# Side-chain swaps in a minibinder against a BLUF domain protein

The target was a BLUF domain-containing protein from Acetobacteraceae.

Target sequence: MIMKNNLYRAVYCSRCELIGAPETITAELESILTTSRRKNRPAGLTGALLFANNCFAQTLEGEREAVERCFERIQIDPRHSDVTVLEFGPAAERDFTEWSMAFVGNPSATSPDPLAVALFKDIFAENHADSGAKVLLLLRQLVHQEDLWAIA

Starting binder sequence: GSMRDARRIQKALKQVLKDKGLDDKYDVEVFALYKNPNGDPNDDNNLKFVVNVFKAADGSLAKTFRVEAADYKKQKGYAAVKAFLEPLLEKALQ

All structures and outcomes here were computed, and none was confirmed by experiment.

## Step 1: position 52

The swap of N to H at position 52 of the binder was flagged as probably binding far more tightly than the starting design. On the second strand, N52 had made a hydrogen bond to target R37. H52 kept it, added one to target T34 and packed against both residues. The larger, still polar ring presumably filled the space against this target helix better. This design became the parent, the best so far and the base for further swaps.

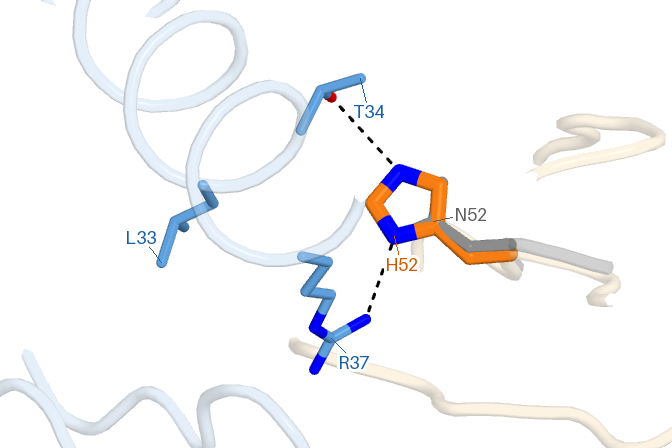
N to H at position 52, with the old side chain in gray, the new one in orange and target L33, T34 and R37 in blue. Here and below, any dashes link polar atoms that lie close in one sampled model; the text counts only contacts that most of the models share.

## Step 2: positions 50 and 58

The variant with V to D at position 50 and D to M at position 58 was predicted to lose much of its affinity. It could not be placed reliably on the target. In the parent, V50 on the second strand had rested against target E30, while loop residue D58 only grazed target P42. An aspartate beside E30 may have been repelled, although neither swap was tested alone. Both were dropped.

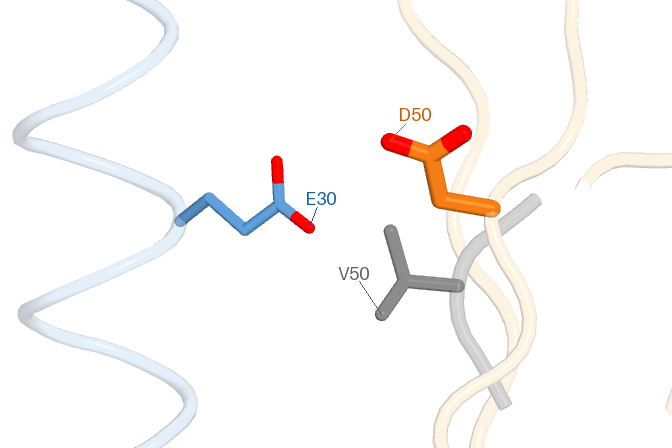
V to D at position 50, beside target E30.

## Step 3: position 39

Once G to E at position 39 was introduced, the modelled interaction was weakened, so the parent stayed. Loop residue G39 had only brushed target S108, and E39 found no lasting partner. Elsewhere, binder P37 gained contact with target P107, but binder V30 lost its backbone hydrogen bond to target R37 and binder F31 left target E30. Replacing a flexible glycine may have shifted how the first strand sat.

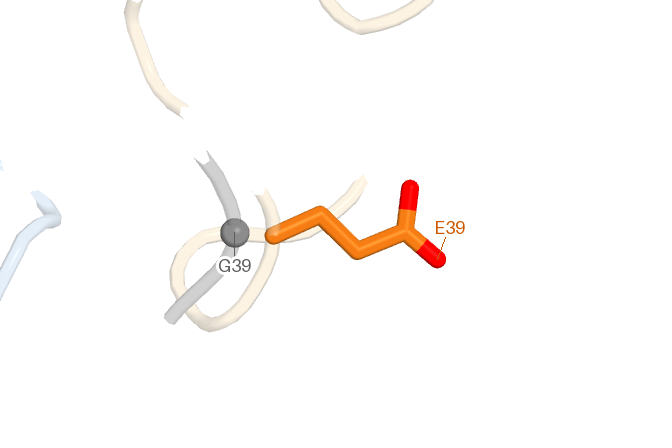
G to E at position 39, with no target residue near enough to be drawn.

## Step 4: position 66

R to I at position 66 was predicted to be detrimental to binding and was not kept. From the third strand, R66 had formed a salt bridge with target E30, whereas the shorter, uncharged isoleucine made no consistent contact. Binder F31 also lost its packing against target E30, as did binder L33 against target L29. The charge pair probably helped to hold the binder's sheet against the target helix.

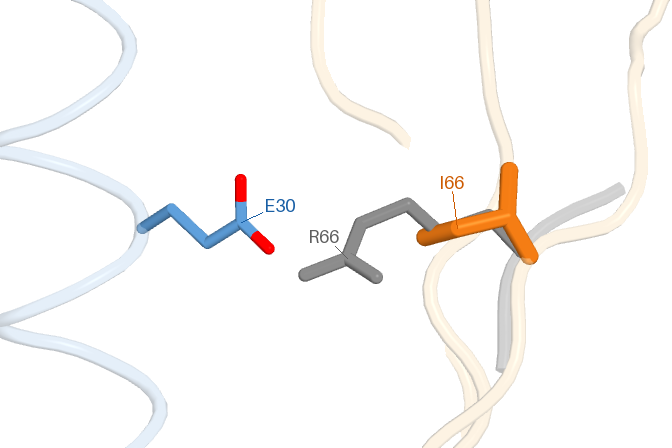
R to I at position 66, with target E30.

## Step 5: positions 50 and 54

The pairing of V to S at position 50 with F to Y at position 54 was flagged as probably binding far more loosely than the parent, and was discarded. No dependable complex emerged. On the parent's second strand, V50 had touched target E30 and F54 had lain against target R37 and R41. Each swap introduced a hydroxyl, which can be costly to bury without a partner, but their effects could not be separated.

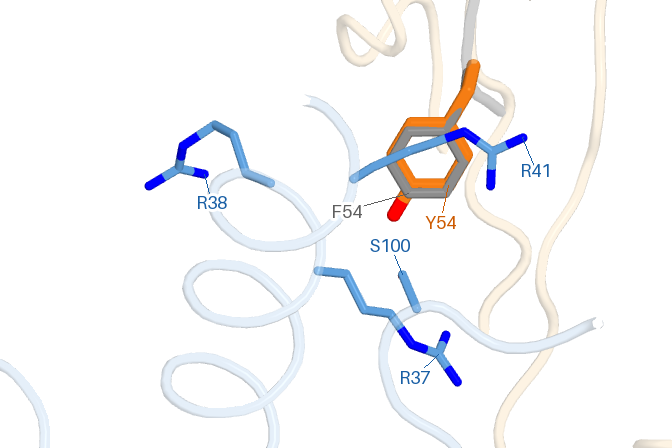
F to Y at position 54, with target R37, R38, R41 and S100.

## Step 6: position 33

The variant with L to H at position 33 was expected to lose a great deal of affinity, and the parent stood. Binder L33, on the first strand, had nestled against target T26, L29 and E30. With histidine there, the binder had no well-defined position on the target. A flat, polar ring was probably a poor substitute for a branched hydrocarbon on this patch.

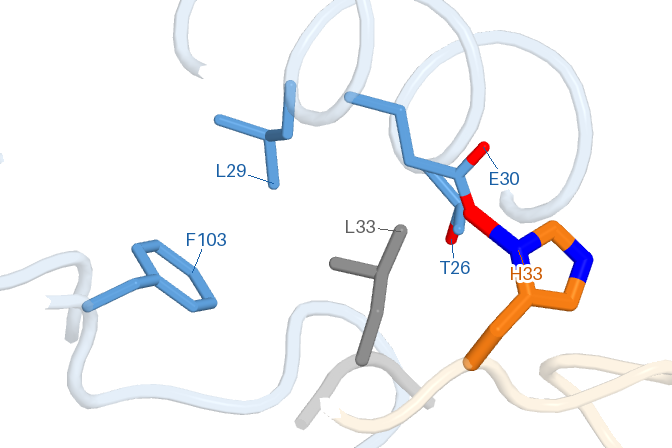
L to H at position 33, among target T26, L29, E30 and F103.

## Step 7: positions 3, 11 and 29

Once M to P at position 3, K to Y at position 11 and E to T at position 29 were made, the predicted interaction was severely undermined. No trustworthy arrangement remained, and the swaps were rejected.

In the parent's first helix, M3 had packed against target W99, V104 and V143, and K11 had paired with target D147. On the first strand, E29 had formed salt bridges with target R37 and R41 and hydrogen bonds with target S100. Losing either the long hydrophobic side chain or the complementary charges could have explained the result.

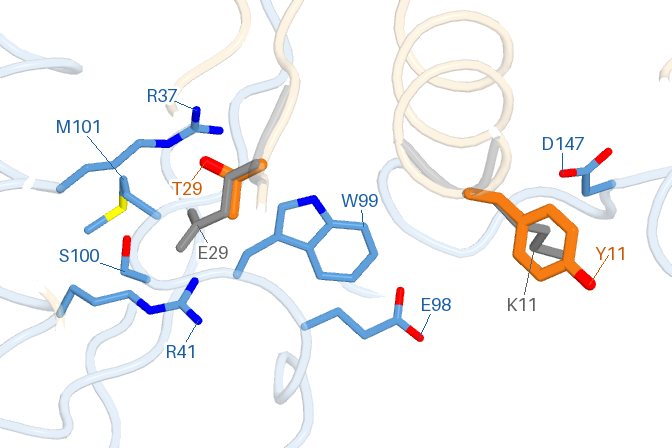
E to T at position 29 and K to Y at position 11, laid onto the parent's pose, with target R37, R41, W99, S100 and D147.

## Step 8: positions 10 and 59

Together, Q to N at position 10 and G to Q at position 59 were predicted to benefit binding. In the first helix, the shorter N10 still packed against target W99 but gave up the hydrogen bond Q10 had made to it. Loop residue G59 had scarcely reached target R41 and P42, whereas Q59 lay against both and hydrogen-bonded to R41.

Binder R8 and E29 also gained hydrogen bonds to the backbone of target L148 and M101, respectively. The new contacts plausibly outweighed the lost bond, though neither swap could be credited alone. The variant became the parent.

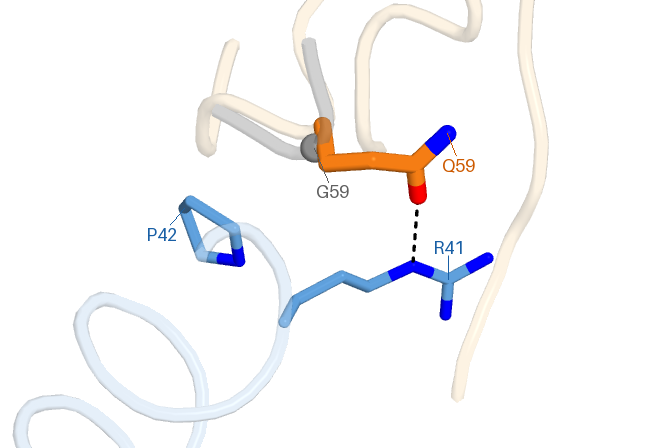
G to Q at position 59, with target R41 and P42.

## Step 9: positions 33 and 35

The combination of L to V at position 33 and K to V at position 35 was flagged as probably looser than the parent and was set aside. Binder L33 had pressed against target T26 and E30, which the shorter valine hardly reached. Binder K35 had made a backbone hydrogen bond to target T26, while V35 merely skimmed target E23. New contacts from binder Y34 and P37 to the target loop spanning N106 to S108 apparently did not compensate.

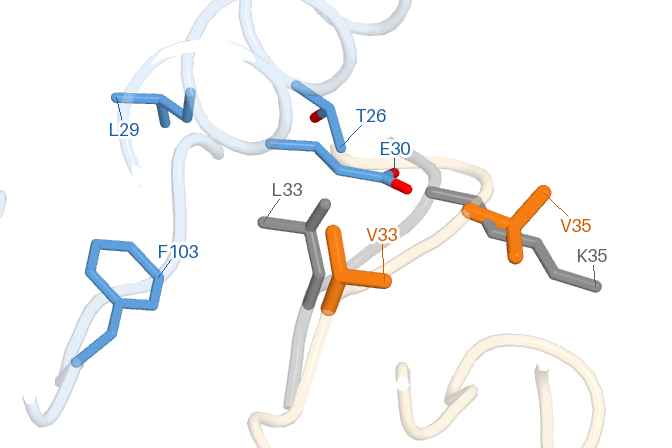
L to V at position 33 and K to V at position 35, with target T26, L29, E30 and F103.

## Step 10: positions 10, 33 and 34

The variant carrying N to H at position 10, L to F at position 33 and Y to I at position 34 was predicted to lose affinity sharply. Its placement was unresolved, and the parent was retained. Binder N10 had contacted target W99, binder L33 had met target T26 and E30, and binder Y34 had touched target P107 while its backbone bonded to T26. Phenylalanine may have been too bulky for the leucine's site, but the other swaps could also have contributed.

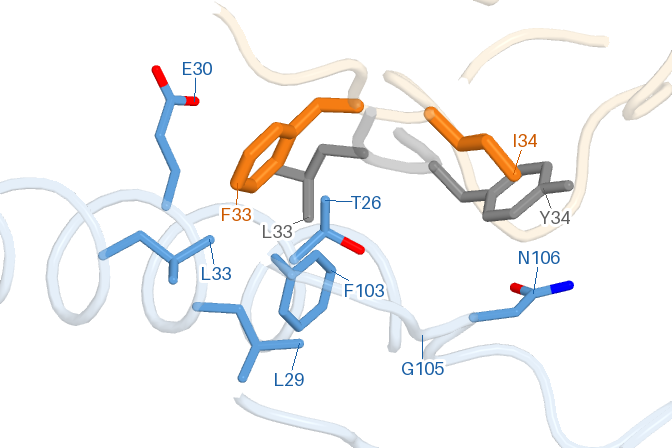
L to F at position 33 and Y to I at position 34, with target T26, L29, E30, L33 and F103.

## Step 11: positions 27, 29 and 59

With D to S at position 27, E to Y at position 29 and Q to E at position 59 in place, the computed interaction was greatly weakened. No convincing complex formed, and nothing was carried forward. All three parent residues had engaged target R41: D27 and E29 through salt bridges, and Q59 through a hydrogen bond. A new acid in the loop evidently could not replace those on the first strand, and tyrosine may also have crowded the site.

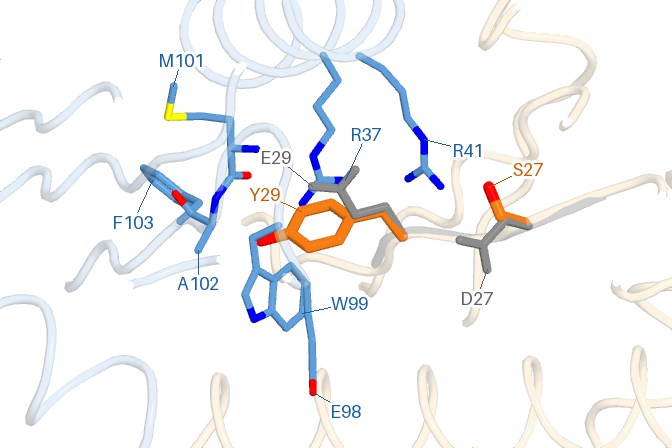
E to Y at position 29 and D to S at position 27, laid onto the parent's pose, with target R37, R41, W99 and M101.

## Step 12: positions 27 and 50

D to G at position 27 with V to I at position 50 was predicted to be highly detrimental to binding. The binding geometry became uncertain, and both swaps were dropped. Glycine removed the salt bridge from binder D27 to target R41 and may have destabilized the strand. Binder V50 had by then only light contact with target E30, although an effect of the larger isoleucine could not be excluded.

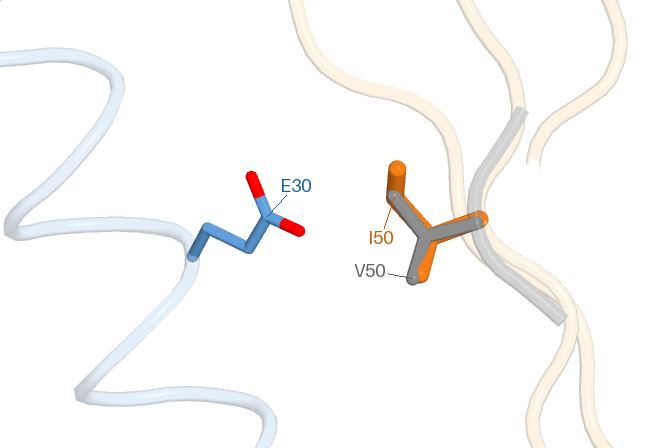
V to I at position 50, near target E30.

## Step 13: positions 24, 31 and 41

The set of D to G at position 24, F to L at position 31 and P to V at position 41 was flagged as probably tighter than the parent, and replaced it. On the first strand, binder F31 had contacted target E30, L33, R37 and F103. L31 kept only the hydrophobic partners, target L33 and F103.

In the binder's loops, position 24 had no stable contact either way, and V41 traded the proline's packing against target P107 for glancing contact with target N106 and S108. Binder L61 regained a contact with target R38 lost in step 1. Leucine may have fitted more comfortably, but the contacts did not clearly explain the gain or single out a swap.

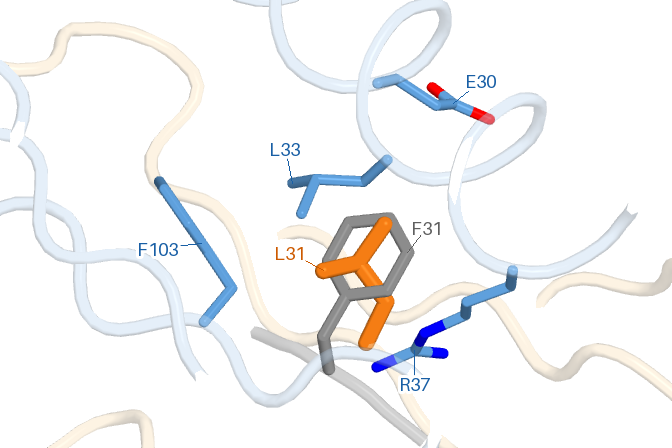
F to L at position 31, with target E30, L33, R37 and F103.

## Step 14: positions 8 and 59

The variant with R to K at position 8 and Q to G at position 59 was expected to keep roughly the affinity of the parent, which stayed in place. Binder R8 had formed a salt bridge with target D147 and lain against target W149, while K8 held no regular contact. Binder G59 lost the glutamine's hydrogen bond to target R41. These contacts seemed dispensable, which cautioned against crediting Q59 alone for step 8.

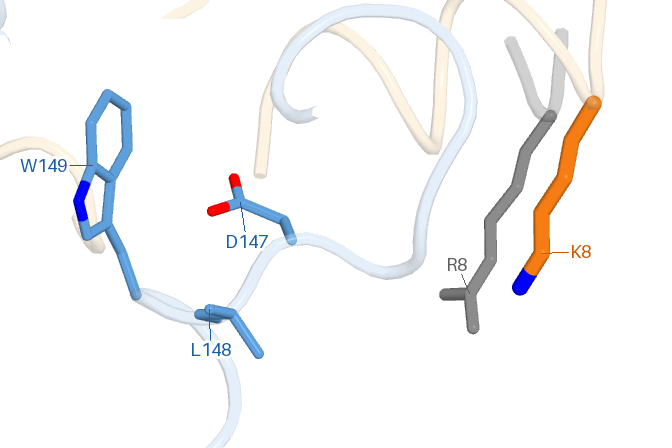
R to K at position 8, with target D147, L148 and W149.

## Step 15: position 31

Once L to E at position 31 was made, the modelled interaction was badly undermined, and the swap was rejected. Binder L31 had sat against target L33 and F103, whereas the glutamate variant found no reliable fit. Burying a charge against these nonpolar side chains, close to the acidic target E30, was the likely cost.

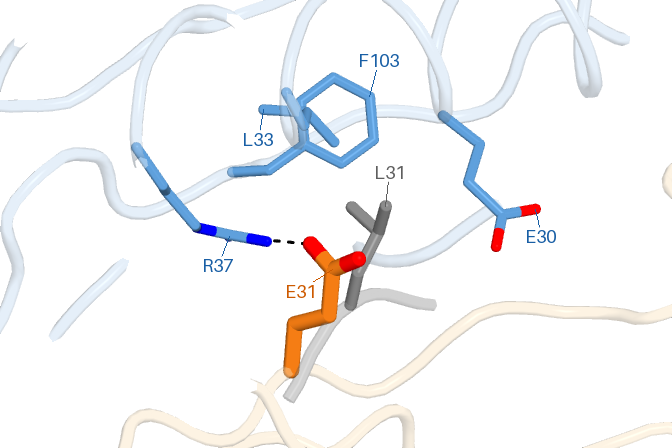
L to E at position 31, with target E30, L33, R37 and F103.

## Step 16: position 35

K to R at position 35 was predicted to be about neutral for binding, so the parent kept its lysine. Both versions of this loop residue made a backbone hydrogen bond to target T26. Exchanging one long, positive side chain for another probably left the local geometry intact.

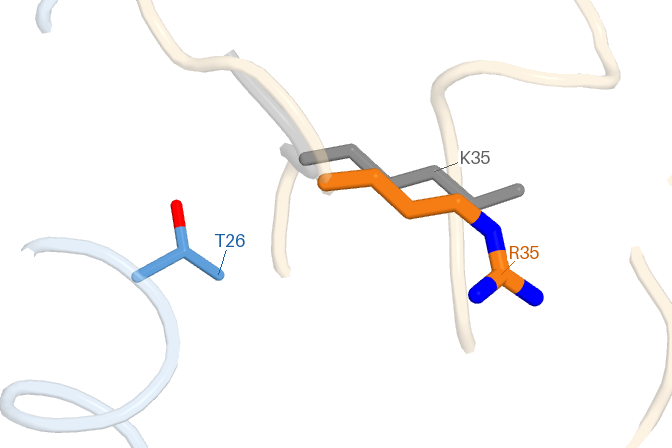
K to R at position 35, beside target T26.

## Step 17: positions 37 and 54

The pairing of P to H at position 37 with F to E at position 54 was flagged as probably far looser than the parent and was not adopted. It gave no credible bound structure. Binder P37 had packed from its loop against target P22 and I25, and binder F54 against target R37 and R41. Glutamate complemented the arginines in charge, but the loss of the aromatic face, the rigid proline or both apparently mattered more.

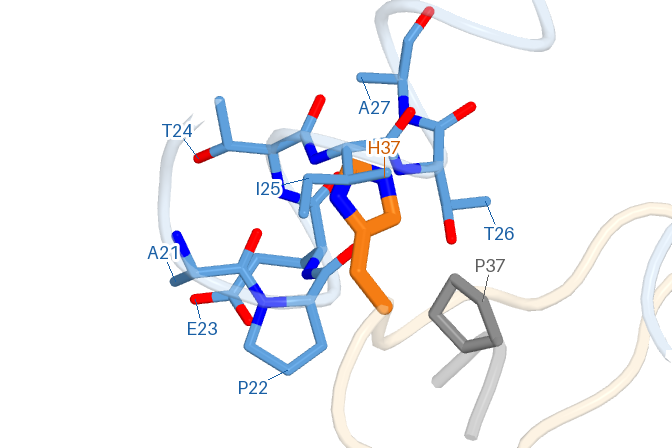
P to H at position 37, laid onto the parent's pose, with target residues A21 to A27.

## The resulting design

The best design came from step 13 and was predicted to bind far better than the start. It carried Q to N at position 10, D to G at position 24, F to L at position 31, P to V at position 41, N to H at position 52 and G to Q at position 59.

Final binder sequence: GSMRDARRINKALKQVLKDKGLDGKYDVEVLALYKNPNGDVNDDNNLKFVVHVFKAADQSLAKTFRVEAADYKKQKGYAAVKAFLEPLLEKALQ

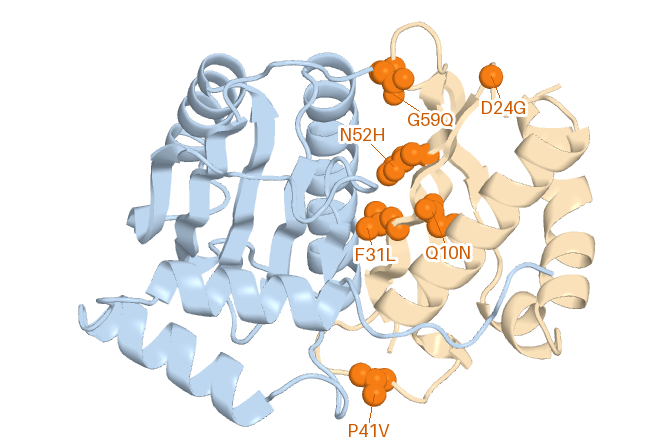
The final complex, with the target in pale blue, the binder in pale orange and side chains that differ from the start as orange spheres.

## What the predictions favored

The predictions favored a binder sheet laid against the target helix running from T26 to R41. Binder D27 and E29 supplied acids for its basic end at R37 and R41, with aromatic F54 alongside, while binder K48 and R66 supplied positive charges for target E30. Histidine at position 52, packing and hydrogen-bonding with target T34 and R37, was the only gain traced to a single swap.

Leucines at binder positions 31 and 33 suited the nonpolar patch around target F103. At the edges, binder M3 covered target W99, V104 and V143, and binder P37 met target P22 and I25, though neither was varied alone.

The clearest things to avoid were an acid at position 31, a polar ring at 33 and trading the charge at 66 for a hydrophobic side chain. Every variant that altered binder D27, E29, V50 or F54 also fared far worse, but always with several swaps at once, so the case for keeping each was less direct.